Engineer: The target is soluble lytic murein transglycosylase from Fusobacteriaceae.

Target sequence: MKKILFFIIFNCLFKVYADVDLKEYYQQKIIDPNKAITAYNDVHRFSKEFNVDEKLITAIIEVESNFSNEIKSKKGAIGLMQIMPGTAELLNIDPNDLTQNIYGGIKYFKFLLEKNNNYIPFALAAYNAGQGNIVKYDSIPPFPETHSYIEEVLNIYNNLTGINNTFFSNEFSNTNFNWEA

Starting binder: DEALEELKKYFTEKQAEKIYKYYKIVMDPNQSDGEKLAQKFNIDYYLKKYFGDVELAEKIHEKLI

Predicted complex (target, then binder):
Amino acid sequence: MKKILFFIIFNCLFKVYADVDLKEYYQQKIIDPNKAITAYNDVHRFSKEFNVDEKLITAIIEVESNFSNEIKSKKGAIGLMQIMPGTAELLNIDPNDLTQNIYGGIKYFKFLLEKNNNYIPFALAAYNAGQGNIVKYDSIPPFPETHSYIEEVLNIYNNLTGINNTFFSNEFSNTNFNWEA
Amino acid sequence: DEALEELKKYFTEKQAEKIYKYYKIVMDPNQSDGEKLAQKFNIDYYLKKYFGDVELAEKIHEKLI
């Protein structure tokens, strides 16, 4: 009992130290306080609606746009979640609108989760490289950019959750990556 | 080669060679952490796809180490 209580207390203190208040995180990352509050509220409610982890969505946003809705990539990806124009058309959203960009990005990521048996690393690969490449290679494709994307998203996600990430120490099996979507 | 022969006990030759290719990258000390991580996810995906049983997949993984 004393060892169990010590373990619980230690993990609570360690979790509080590492656990990130996501609302404050958005306020630190987005200079415009109205956009920061809007982005946080939209991520929170749409992540709940689609049953996707909001801290994972936040990690995707950070890698895709560094929280800027005004950026457009050279390939034409738009806004906070870097939605391609063709994807925006299929989703019937305006990707230049902050709320619609977040809604569309989360909905699209949920679609990719479903296409990949709710296995998060494959959904991340599909978000970066396109679902067509997952199908073509029947794997995470051999693209260094995509490999870096997955690693960067998952590192930020670990920091946001306060979990000391042990799945990088599992040399051979990712069975500890039972990611519920 | 022992790892490949062990894989052939559970997979077709084509499947075993594909998994073994990922395994060689995981074991290569010159590969980046990102590249190794991606191949670990590929191995995990294939084990789940072909067995559907996490416990059996873990036992196969243990034999390969």

Analyst: All structures and binding outcomes here are computed predictions, not laboratory measurements.

Engineer: Does F41->D + H61->F make the starting design a tighter or looser binder?

Analyst: Much looser, by prediction. Binder F41, on helix 3, sits in a largely hydrophobic pocket including target Y119, P121, I140, I150 and L154, while H61, on helix 4, rests on target F172. The mutant cannot be placed reliably. Burying a charge is probably costly, though the mutations aren't separated.

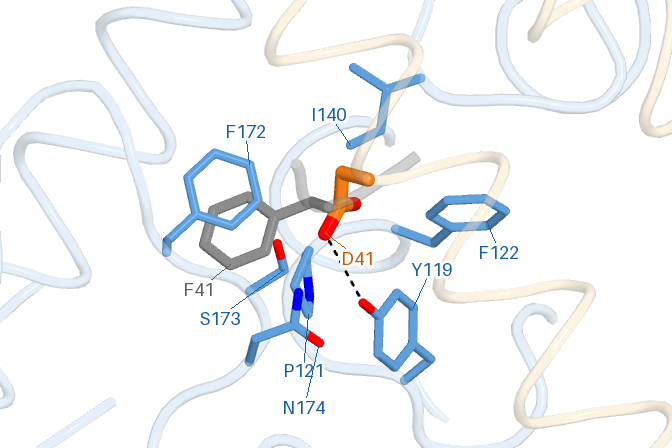
F41->D near target Y119, P121 and I140, with the old side chain gray, the new one orange and target residues blue. These views use one predicted model apiece and draw its polar contacts as dashes; the text follows the consensus of the predictions, so the two can differ.

Engineer: What would you anticipate from K48->M?

Analyst: A predicted improvement, making this the incumbent, the best design so far. On helix 3, lysine only grazes target Y119, whereas methionine lies against target F172 and F177, which plausibly prefer an uncharged neighbor. The binder shifts, gaining contacts with target S139 and I140 but losing some polar links, including a salt bridge to target D138.

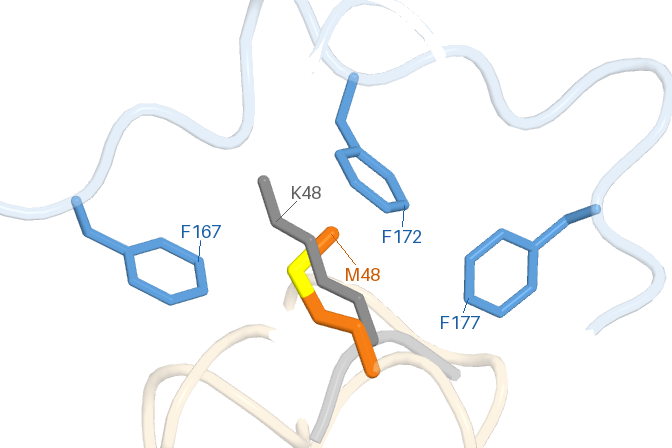
K48->M near target F167, F172 and F177, with the old binder overlaid on the new pose.

Engineer: G52->F would impair recognition of the target. True?

Analyst: True, severely, in the prediction. This binder loop glycine just brushes target F177, and with phenylalanine no dependable pose emerges. That faint contact explains little; the loop may need glycine's small size or flexibility.

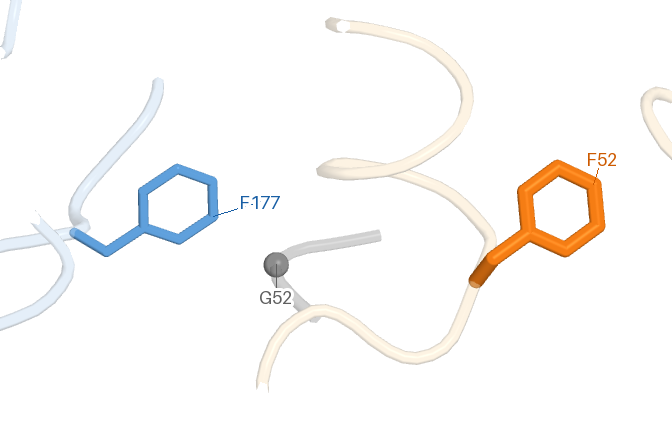
G52->F near target F177, with the mutant overlaid on the earlier pose.

Engineer: Is D44->F tighter or looser than the incumbent?

Analyst: Tighter, as modelled, and it is kept. The helix 3 aspartate touches target F167; phenylalanine instead meets target Y119, F168 and S173 as the binder repositions. A ring probably suits this aromatic surface better than a carboxylate does.

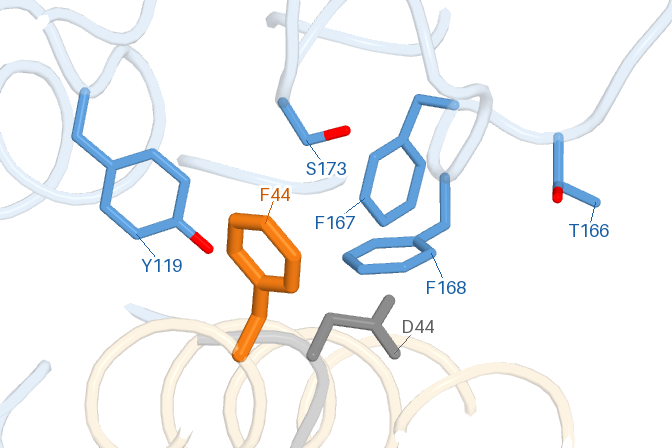
D44->F beside target Y119, F167, F168 and S173.

Engineer: What should I expect from Y45->V?

Analyst: A large predicted decline. Binder Y45, on helix 3, contacts target F122 and W179 and hydrogen-bonds to target D138. Valine still reaches both rings, but the pose moves, and binder F41 and Y46 lose hydrogen bonds to target Y119 and D138, respectively. A short, branched side chain may seat the helix poorly.

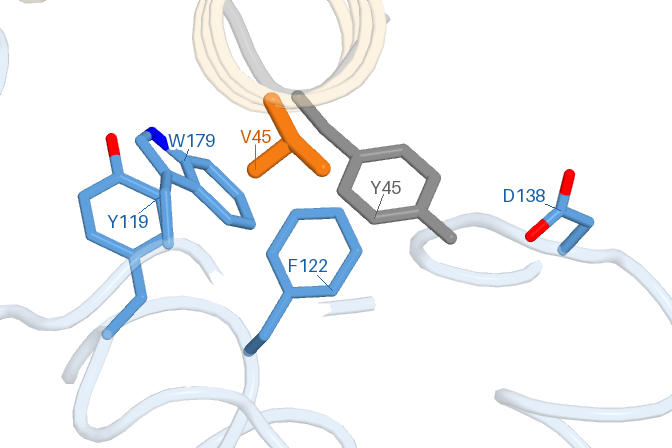
Y45->V among target Y119, F122, D138 and W179.

Engineer: Would E35->Q + F41->R impair recognition?

Analyst: Yes, predicted recognition suffers greatly. Binder E35, on helix 3, hardly reaches target H147, whereas F41 fills the hydrophobic pocket. The mutant has no trustworthy placement. Arginine's charge in that pocket is the likelier cause, although both residues change together.

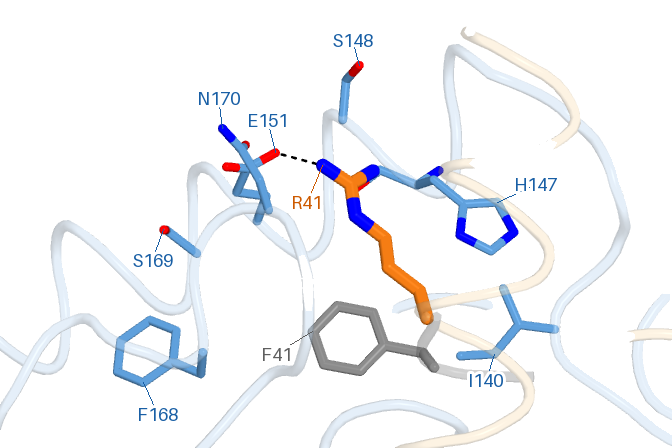
F41->R with target I140, H147, E151 and F168.

Engineer: Does E35->A alone tighten or loosen binding?

Analyst: It tightens predicted binding and carries forward. Alanine, like glutamate, only skims target H147, so the contacts don't explain the gain. Alanine's preference for helices might contribute.

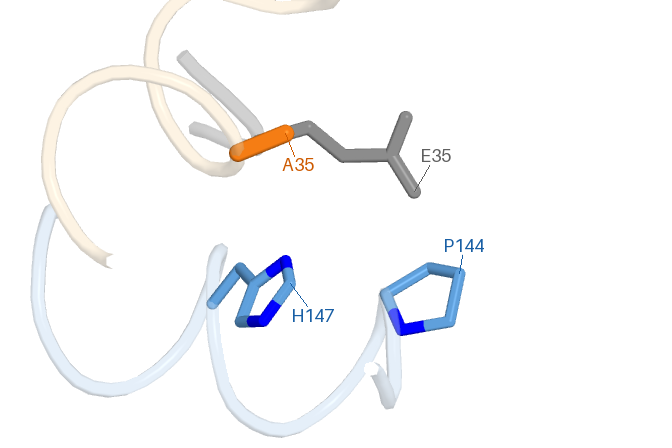
E35->A near target P144 and H147.

Engineer: What outcome would you expect for N42->F?

Analyst: A steep decline in computed binding. Binder N42, on helix 3, nestles against target S139 and I140 and hydrogen-bonds to the latter's backbone. Phenylalanine leaves the pose uncertain. Its ring cannot make that bond and probably crowds the site.

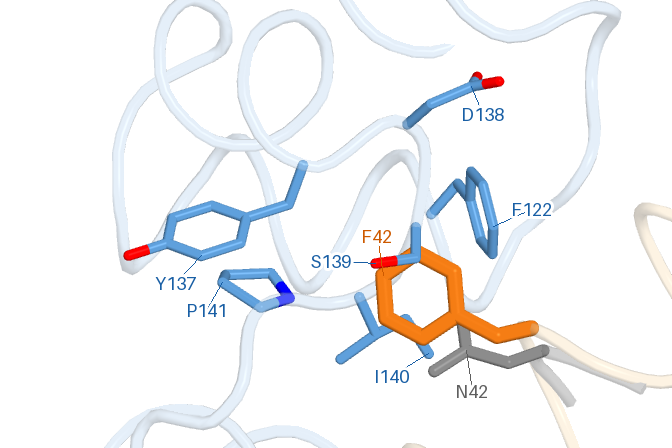
N42->F near target F122, S139 and I140, with the mutant overlaid on the earlier pose.

Engineer: F51->S + H61->F would impair recognition. True?

Analyst: Not true; predicted recognition improves, and both join the incumbent. Binder position 51, on helix 3, has no lasting target contact with either residue. H61 has none in the outgoing incumbent, but F61 leans on target F168. That aromatic contact could explain the gain, though neither mutation is tested alone.

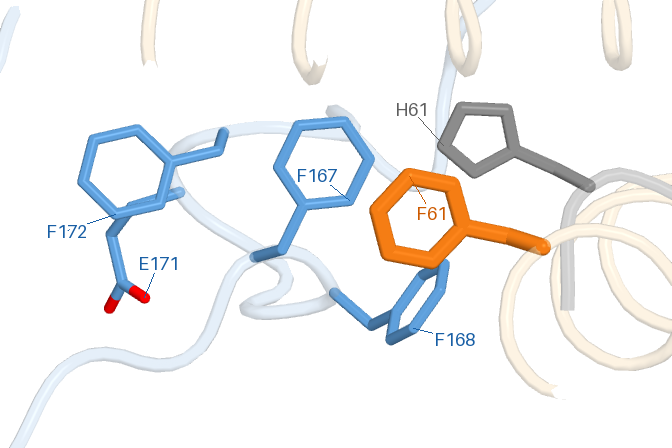
H61->F near target F167, F168 and F172.

Engineer: Is A38->V + N42->S tighter or looser?

Analyst: Looser, by prediction. At binder position 38, on helix 3, valine touches target I140 and H147 just as alanine does. Serine trades asparagine's packing and its bond to the target I140 backbone for a hydrogen bond to target S139. That may be a poor exchange, but valine's bulk could also matter.

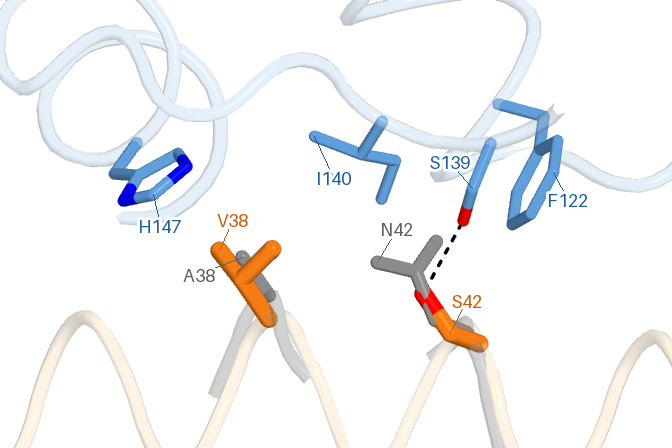
A38->V + N42->S beside target S139, I140 and H147.

Engineer: What do you anticipate for Y22->F + Y46->H?

Analyst: An improvement in modelled binding, so both are retained. On helix 2, binder F22 preserves tyrosine's contact with target S139. On helix 3, H46 keeps the hydrogen bond to the target D138 backbone but gives up tyrosine's other contacts with that residue. Binder F41 also loses contacts, so the interface offers no clear reason for the gain.

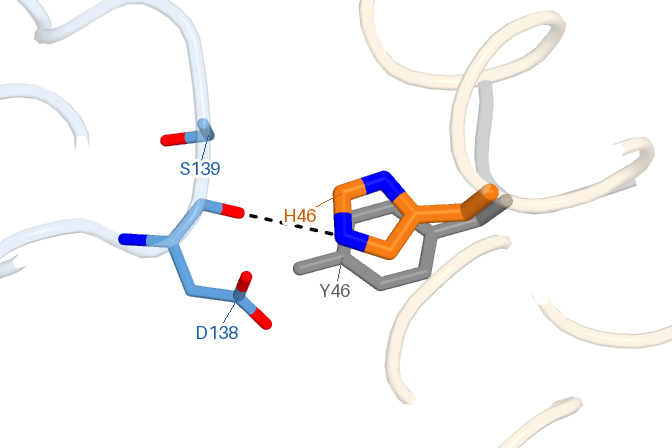
Y46->H beside target D138 and S139.

Engineer: Is it true that N42->Y + M48->S would harm recognition?

Analyst: Yes, the predicted harm is large. In the incumbent, N42 bonds to the target I140 backbone and M48 lies against target F177 and W179. The mutant finds no convincing pose. Tyrosine may crowd the first site while serine leaves the second underfilled; their shares are unknown.

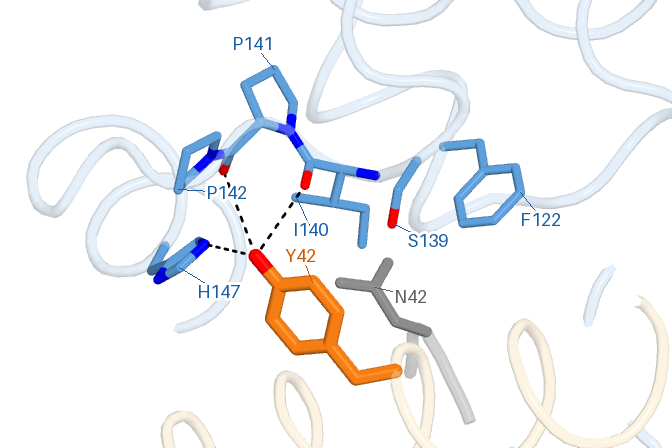
N42->Y near target F122, S139, I140 and H147.

Engineer: Tighter or looser with Y45->I?

Analyst: Looser, as computed. Isoleucine keeps contact with target Y119 and F122, but exchanges target W179 for F177 and loses the hydrogen bond to target N117. As with valine, hydrophobicity seems insufficient without a broad ring.

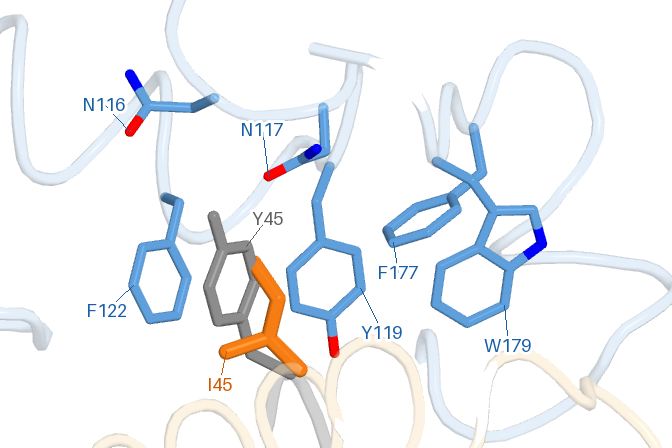
Y45->I among target N117, Y119, F122, F177 and W179.

Engineer: What would N42->S + E58->K do to binding?

Analyst: A decline is predicted. Serine keeps the bond to the target I140 backbone this time, but no longer packs against that residue. Binder E58, on helix 4, touches target S169 and bonds to the target N170 backbone; lysine merely grazes target F172 and S173. Binder K49 also loses its salt bridge to target D138. Either mutation could be responsible.

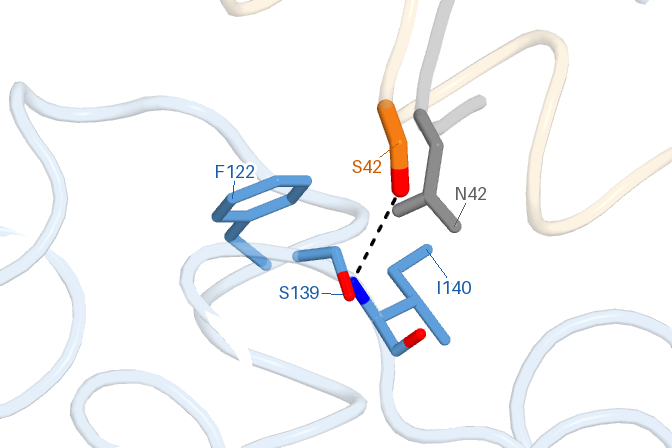
N42->S beside target F122, S139 and I140.

Engineer: Y45->W would impair recognition. True?

Analyst: Not true; predicted recognition stays about level, and the incumbent remains. Tryptophan preserves the packing against target Y119, F122 and W179 and adds N116, without tyrosine's bond to target N117. This suggests that a large aromatic face matters more than that hydrogen bond.

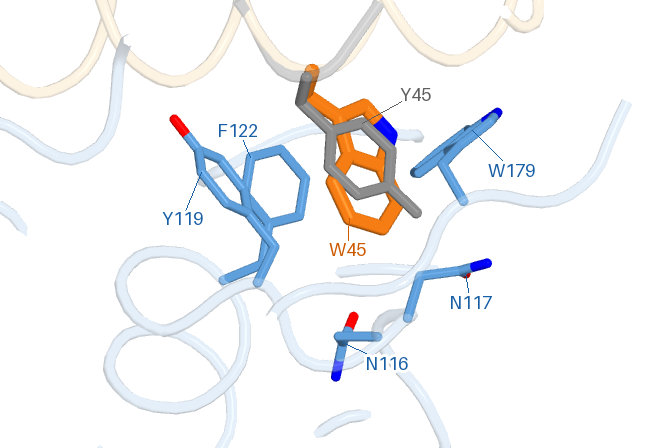
Y45->W among target N116, N117, Y119, F122 and W179.

Engineer: Is the F41->V mutant tighter or looser?

Analyst: Far looser, in the prediction. Valine still touches target Y119, P121, I140 and F168, but falls short of target I150 and L154. Since it adds no charge, the loss suggests that filling the pocket matters in itself.

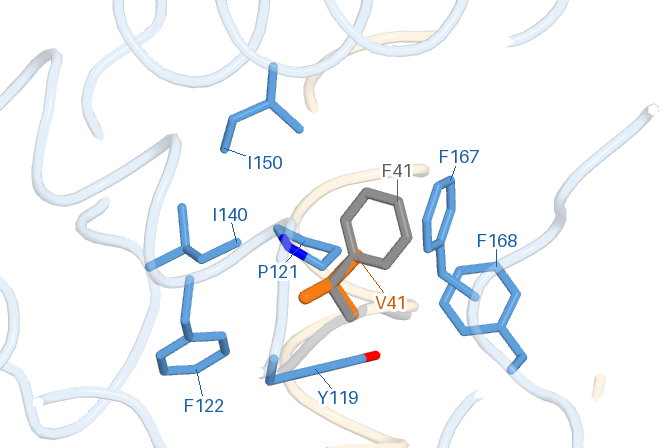
F41->V among target Y119, P121, I140, I150 and F168.

Engineer: What would you expect from F41->Q + N42->D?

Analyst: A sharp drop in predicted binding. Binder D42 retains asparagine's contacts, while Q41 loses target I150, L154 and F168. That echoes the valine mutant and points toward a poorly filled pocket, though aspartate's new charge may contribute.

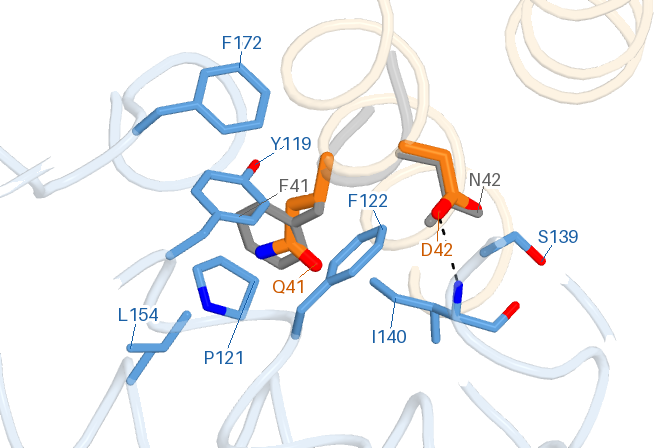
F41->Q + N42->D near target Y119, P121, S139, I140 and L154.

Engineer: Which design comes out best overall?

Analyst: The one carrying Y22->F + E35->A + D44->F + Y46->H + K48->M + F51->S + H61->F. It is predicted to bind far better than the start, with a confidently modelled interface.

Its sequence: DEALEELKKYFTEKQAEKIYKFYKIVMDPNQSDGAKLAQKFNIFYHLMKYSGDVELAEKIFEKLI

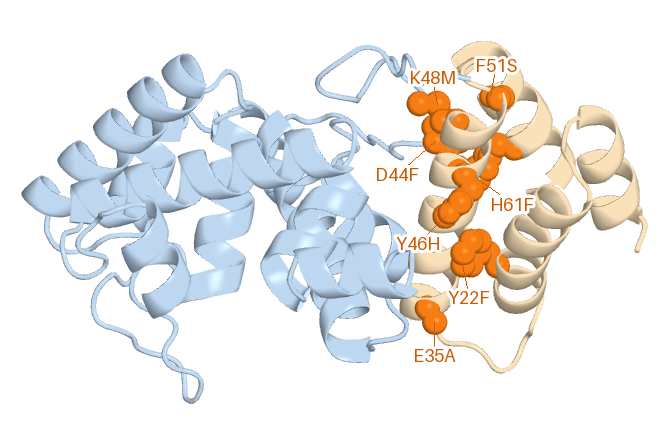
The whole final complex, with the target pale blue, the binder pale orange and side chains that differ from the start as orange spheres.

Engineer: What does this target want from a binder?

Analyst: The predictions favor an interface carried by binder helix 3. At position 41, they favor phenylalanine reaching target I150 and L154. At 42, they prefer a compact asparagine bonded to the target I140 backbone, and at 45, tyrosine or tryptophan against target Y119, F122 and W179.

The target's aromatic surface appears to reward nonpolar partners: binder F44 against target Y119 and F168, M48 against target F177 and W179, and possibly F61 against target F168. Around these, the best design has polar links from binder K18, H46 and K49 to target D138, and from binder E58 to the target N170 backbone, though their separate value is untested.

On the binder, the predictions argue against small, polar or charged residues at 41, bulky rings at 42, branched aliphatic residues at 45, and phenylalanine in place of the loop glycine at 52.